# A nanobody against a bacterial RNA-binding protein: notes on side-chain replacements

The target was an RNA-binding protein from Eubacteriales, possibly one domain of it. The binder was a nanobody of 122 residues. Both chains were numbered sequentially from their first residue.

Target sequence: MKQARCPQQQRKIQAGAAVKATQGHDRGRLYLVIERDADQVQLCDGAYRPVTKPKAKNIKHLVHVSDLIEASQLIADLNALSCEREKDIYIRRLLKQVAENEK

The site lay mostly on target helices. One stretch ran from A71 to A80 and another from R85 to Q97, with the strand I34 to R36 and loop residues such as L81 alongside. Its surface was mixed: A76, A80, L81, I89 and Y90 offered nonpolar or aromatic contact, while D77, E86 and R93 carried charge.

Starting binder: QVQLVESGGGLVQAGGSLRLSCAASGSDISKSAIGWYRQAPGKQRELVAVILGGGELLYADSVEGRSTISSDNAKNTVYLQLSSLKPEDTAVYYCNAVIPNPDNPYDSYDYWGQGTQVTVSS

In the starting model, binder L52 and L58 packed against target L81 and Y90, and E56 reached Y90, L94 and Q97. The backbones of G53 and G54 hydrogen-bonded to D77. From CDR3, V98 met A80, P100 met A76, P105 met S72 and Y106 met I75.

No experiment stands behind these notes: the structures were modelled, and each effect was judged by how a structure prediction model scored the interface.

## D107E

With D107E, predicted binding came out far weaker than for the baseline. D107, in CDR3, had no steady contact with the target, and the model could not place the variant with confidence. Glutamate keeps the negative charge and is only slightly longer, so the contacts did not explain so large a drop. D107 was kept.

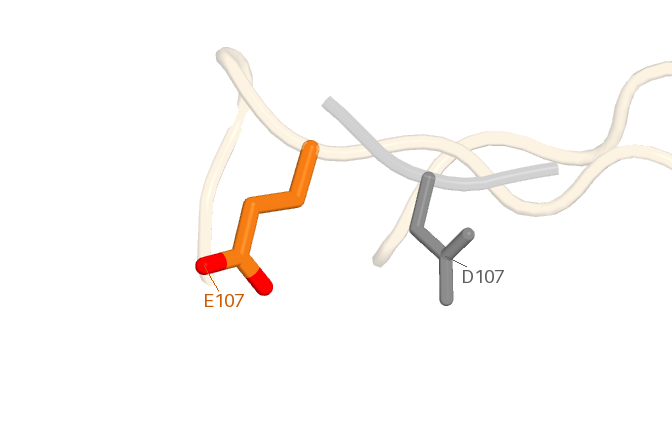
Close-up of D107E, with the old side chain gray and the new one orange; no target residue (blue) is close enough to be drawn. Throughout, dashed lines are the polar contacts of just the one model drawn; a bond that most other predictions lack is treated as absent in the text.

## G54T, V98H and Y106V

With G54T, V98H and Y106V in place, predicted binding fell sharply. In the baseline, G54 in CDR2 gave a backbone hydrogen bond to target D77, while V98 and Y106 in CDR3 packed on A80 and I75. No reliable pose emerged for the variant. Histidine's polarity may have suited nonpolar A80 poorly, but the three replacements could not be separated. None was kept.

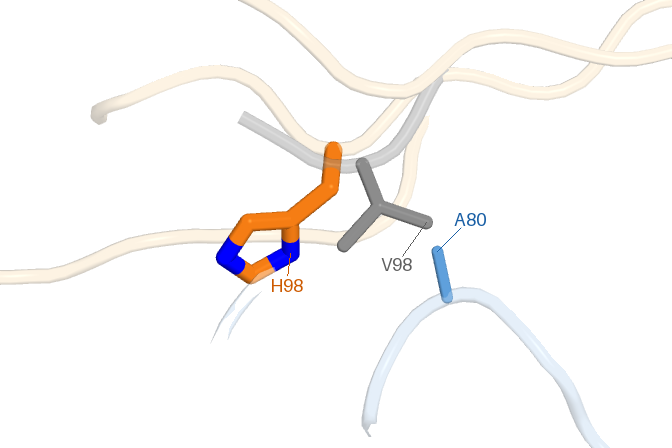
Close-up of V98H, the variant laid onto the earlier design's pose, with target residue A80.

## K31E and Y106F

For the binder carrying K31E and Y106F, association with the target was predicted to be strongly disfavored relative to the baseline. K31, in CDR1, had only grazed target Q73; Y106 had packed on I75. The first replacement reversed a charge and the second removed a hydroxyl. Either might have mattered, but the variant's placement was too uncertain to tell. The baseline stood.

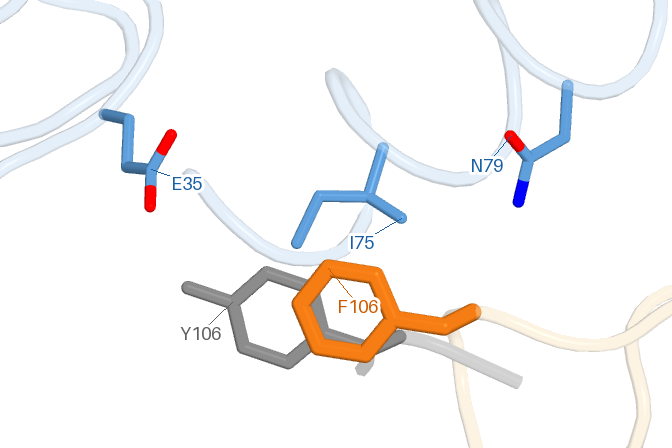
Close-up of Y106F, with target residues E35, I75 and N79.

## G54V, E56L and L57W

With G54V, E56L and L57W, the binder's predicted affinity for the target fell by a large margin. All three positions are in CDR2. G54 had bonded to D77 through its backbone, E56 had packed on Y90 and L94 and hydrogen-bonded to Q97, and L57 had lightly touched R93. Tryptophan's bulk at 57 may have been hard to accommodate, though no trustworthy pose showed this and the blame could not be divided. All three were dropped.

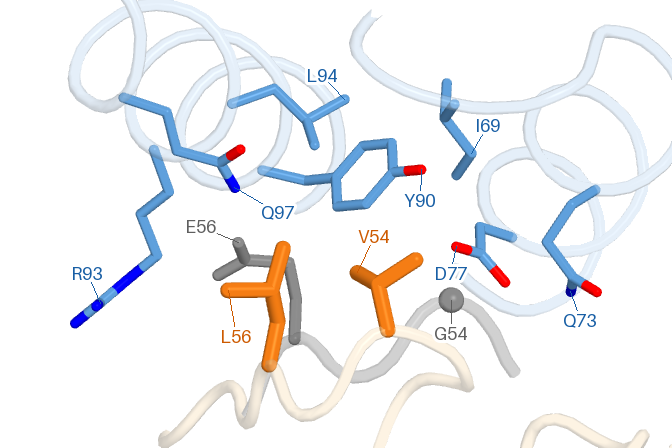
Close-up of G54V and E56L, the variant laid onto the earlier design's pose, with target residues I69, Q73, D77, Y90, R93, L94 and Q97.

## V50S and L58F

It was the V50S and L58F variant whose binding was assessed next, and it was predicted to be weaker than that of the baseline. In CDR2, V50 had brushed target L81, while L58 had packed on L81 and Y90. Serine gave up nonpolar surface, and phenylalanine put a rigid ring where a flexible chain had been; either could have hurt. The model gave no dependable arrangement, and neither replacement was carried forward.

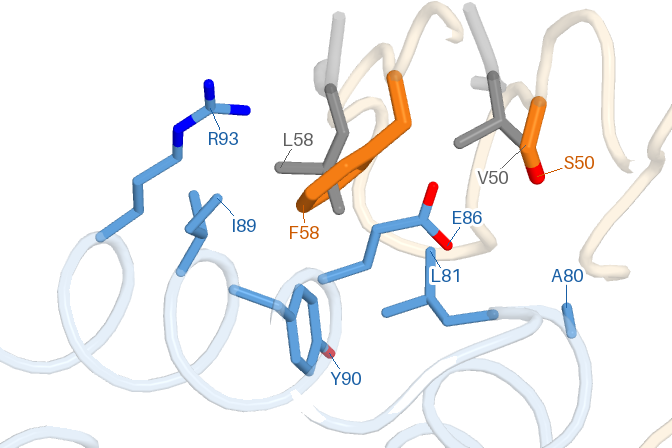
Close-up of V50S and L58F, with target residues A80, L81, E86, I89, Y90 and R93.

## A33S, L58N and P100L

With A33S, L58N and P100L, predicted binding came out far weaker than for the baseline. A33, in CDR1, had sat lightly against target A80, L58 had packed on L81 and Y90, and P100 in CDR3 had packed on A76. Asparagine's polar amide was probably a poor substitute for leucine beside L81, but the effect was shared among three changes and the pose was unclear. All were set aside.

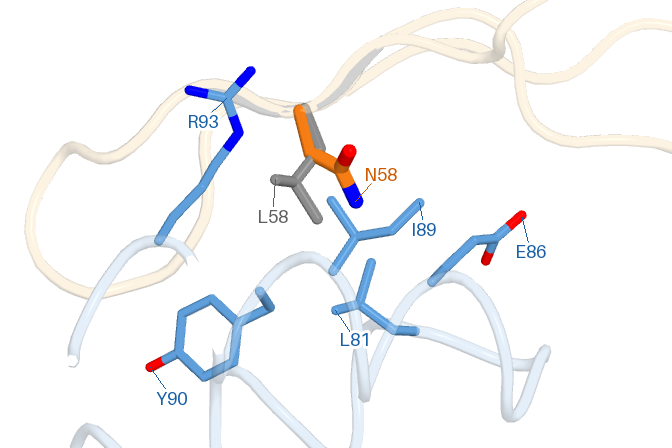
Close-up of L58N, the variant laid onto the earlier design's pose, with target residues L81, E86, I89, Y90 and R93.

## A33V, L58M and Y109F

With A33V, L58M and Y109F in place, predicted binding rose. V33 now packed on target A76, D77 and A80, where alanine had made only slight contact. M58 kept L81 and Y90 and added E86 and I89. F109, like Y109 in CDR3, had no steady contact. Some contacts were lost, including the G54 backbone bond to D77. The added nonpolar surface at 33 and 58 probably helped, though neither was tested alone. All three became part of the baseline.

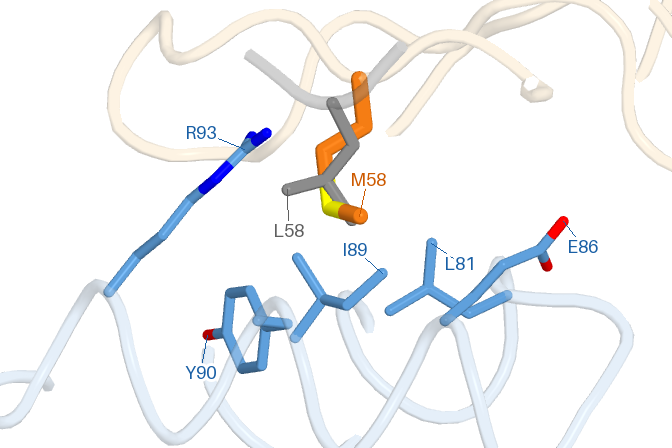
Close-up of L58M, with target residues L81, E86, I89, Y90 and R93.

## P100Q, Y106V and S108A

For the binder carrying P100Q, Y106V and S108A, association was predicted to be strongly disfavored relative to the baseline. P100 had packed on target S72, Q73 and A76. Y106 had packed on A15, E35 and I75 and hydrogen-bonded to the backbone of R36, while S108 had hydrogen-bonded to N79. Valine and alanine cannot make those side-chain hydrogen bonds, a likely part of the loss. The variant's pose was unresolved, and the baseline was unchanged.

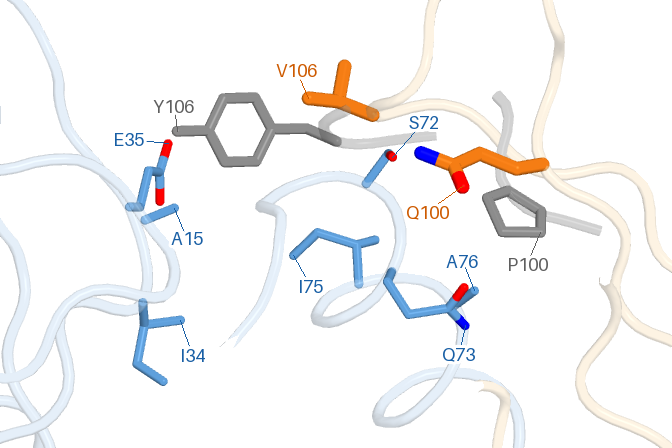
Close-up of P100Q and Y106V, the variant laid onto the earlier design's pose, with target residues A15, I34, E35, S72, Q73, I75 and A76.

## E56M

With E56M, the binder's predicted affinity for the target rose. E56 had formed a salt bridge with target R93; M56 instead packed on Y90 and R93. Nearby, L52 packed on L81 again, and the backbone of L57 gained a hydrogen bond to R93. As the only change, E56M accounted for the gain: broad nonpolar contact appeared to be worth more here than the charge pair. M56 was carried forward.

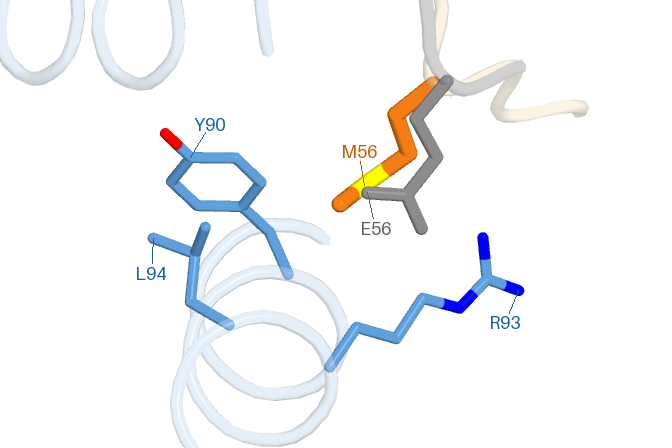
Close-up of E56M, with target residues Y90, R93 and L94.

## L52V, L57H and Y106R

It was the L52V, L57H and Y106R variant whose binding was assessed here, and it was predicted to be far weaker than that of the baseline. V52 kept target D77 and Y90 but lost L81. H57 kept its backbone bond to R93. R106 held only I75, losing A15, E35 and the bond to the backbone of R36. Arginine probably replaced tyrosine's aromatic contact poorly, although the trio was not separated. None was adopted.

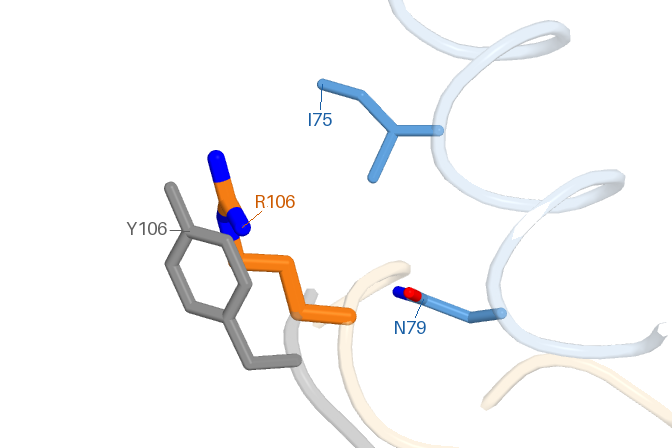
Close-up of Y106R, the old binder laid onto the new pose, with target residues I75 and N79.

## V33F, N101Y and S108N

With V33F, N101Y and S108N, predicted binding came out far weaker than for the baseline. V33 had packed on target A76, D77 and A80, N101 in CDR3 had skimmed S72, and S108 had hydrogen-bonded to N79. Phenylalanine may have been too large for the space valine filled, but the model settled on no clear pose and three changes were involved. The baseline kept V33, N101 and S108.

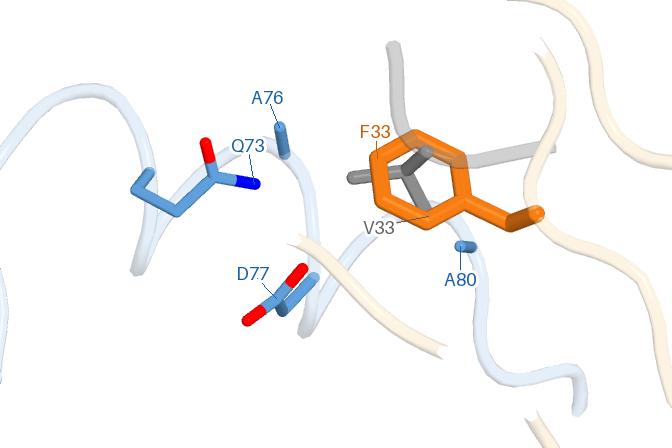
Close-up of V33F, with target residues Q73, A76, D77 and A80.

## M58L and P105I

With M58L and P105I in place, predicted binding fell. M58 had packed on target L81, E86, I89 and Y90; L58 kept only Y90. At 105, in CDR3, proline had packed on A71 and S72, and isoleucine kept only S72. The shorter leucine probably covered less of the helix, though the pair left each share open. Neither was retained.

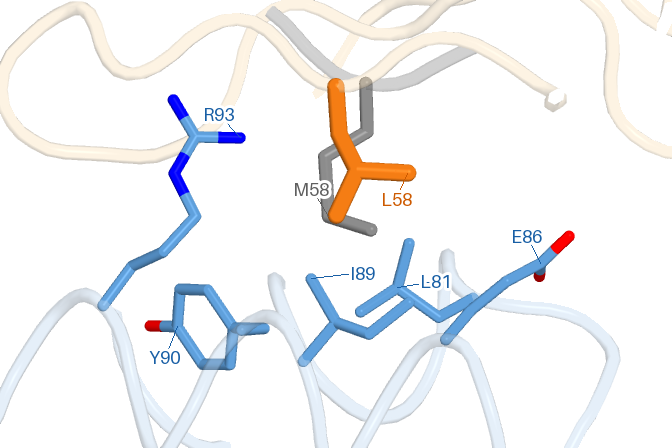
Close-up of M58L, with target residues L81, E86, I89, Y90 and R93.

## D107E, revisited

For the binder carrying D107E, association with the target was predicted to be on par with the baseline. D107 had only skimmed target I75, and E107 had no steady contact; Y106 also moved off A15. With the charge preserved and so little contact at stake, a level result was plausible. D107 stayed for now.

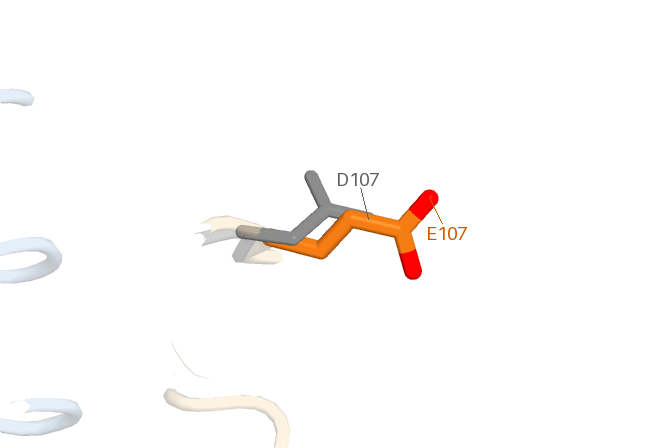
Close-up of D107E; no target residue is close enough to be drawn.

## I34M and P105I

With I34M and P105I, the binder's predicted affinity for the target rose. Position 34, in CDR1, had no steady contact before or after. I105 packed on target A71 and S72, just as P105 had. L47 lost its backbone bond to S82, and Y106 lost A15, so the contacts did not explain the gain. Both replacements entered the baseline.

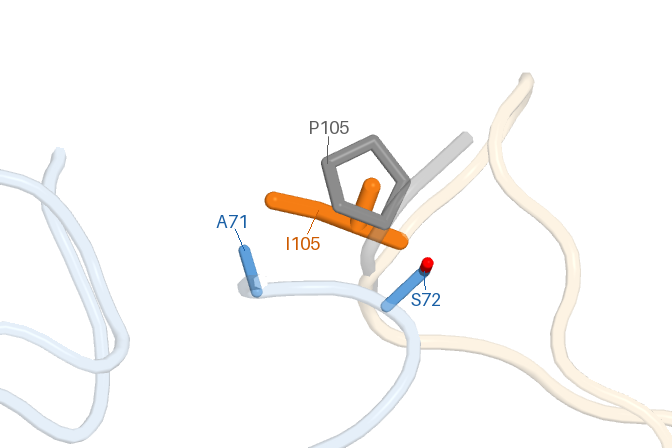
Close-up of P105I, with target residues A71 and S72.

## M56I

It was the M56I variant whose binding was assessed here, and it was predicted to be on par with that of the baseline. Both side chains packed on target Y90, R93 and L94, and the backbone of G54 gained a hydrogen bond to Q97. Both are nonpolar and fairly large, which probably made them interchangeable. M56 was kept.

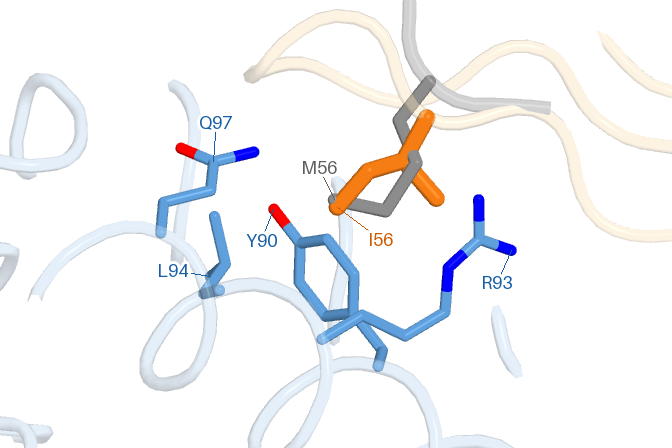
Close-up of M56I, with target residues Y90, R93, L94 and Q97.

## G54L, D103R and D107E

With G54L, D103R and D107E, predicted binding came out stronger than for the baseline. L54 packed on target I69, which glycine had not reached. R103, in CDR3, had no steady contact, and E107 only grazed I75 and N79. Y106 regained A15, while I105 lost S72. The new nonpolar contact at 54 was a likely contributor, but the trio was not separated. All three were carried forward.

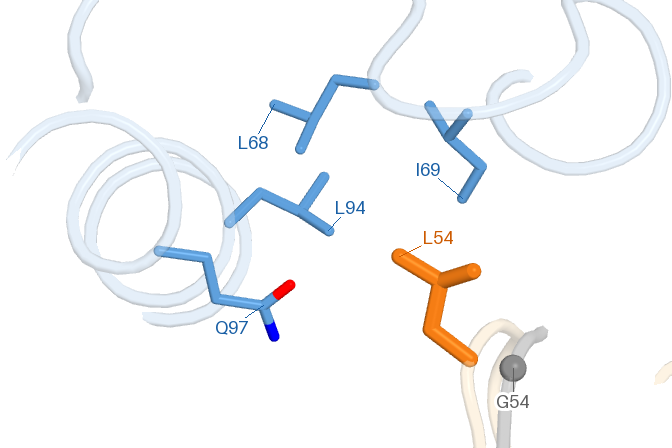
Close-up of G54L, with target residues L68, I69, L94 and Q97.

## L52D, M58N and V98Q

With L52D, M58N and V98Q in place, predicted binding fell sharply. L52 had packed on target D77, L81 and Y90, M58 on L81, E86, I89 and Y90, and V98 on A76 and A80. All three swaps put polar or charged groups against largely nonpolar contacts, and D52 would also have brought negative charge near D77. That probably explained the loss, though no firm pose was found. The baseline was left as it was.

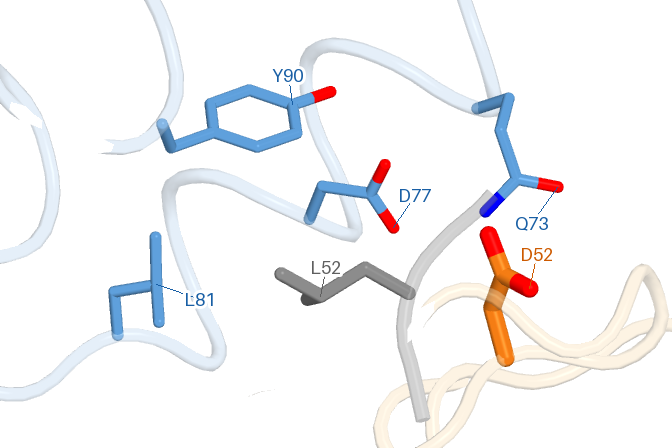
Close-up of L52D, the variant laid onto the earlier design's pose, with target residues Q73, D77, L81 and Y90.

## The best design

The strongest predicted binder was the G54L, D103R and D107E variant, which also carried A33V, I34M, E56M, L58M, P105I and Y109F. Its predicted binding was far stronger than that of the starting design.

Final binder: QVQLVESGGGLVQAGGSLRLSCAASGSDISKSVMGWYRQAPGKQRELVAVILGLGMLMYADSVEGRSTISSDNAKNTVYLQLSSLKPEDTAVYYCNAVIPNPRNIYESFDYWGQGTQVTVSS

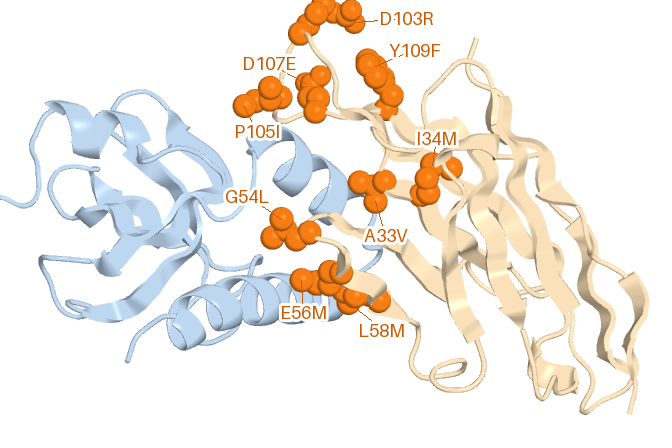
The whole final complex, target pale blue and binder pale orange, with the side chains that differ from the start as orange spheres.

## What this target wants from a binder

The predictions favored a nonpolar CDR2 surface against target L81, I89, Y90 and L94. Position 56 gave the clearest lesson: methionine alone improved on glutamate, and isoleucine matched it. At 58, methionine reached furthest; leucine, phenylalanine and asparagine all appeared in weaker variants, always with other changes. Leucine suited 52, where valine and aspartate came with losses. At 54, leucine arrived with a gain, but threonine and valine with losses, so bulk there was not reliably helpful.

Beside A76 and A80, medium-sized valine looked best at 33 and 98. Serine and phenylalanine at 33, and histidine and glutamine at 98, all sat in losing combinations.

In CDR3, Y106 combined packing on I75 with a hydrogen bond to the backbone of R36, and every variant that replaced it was predicted to be far weaker. S108, bonded to N79, also seemed worth keeping. Isoleucine at 105 had mixed results, and D107E depended on the surrounding design. The main things to avoid were polar groups facing the nonpolar helix surface, negative charge near D77, and several untested changes at once among residues that already made good contact.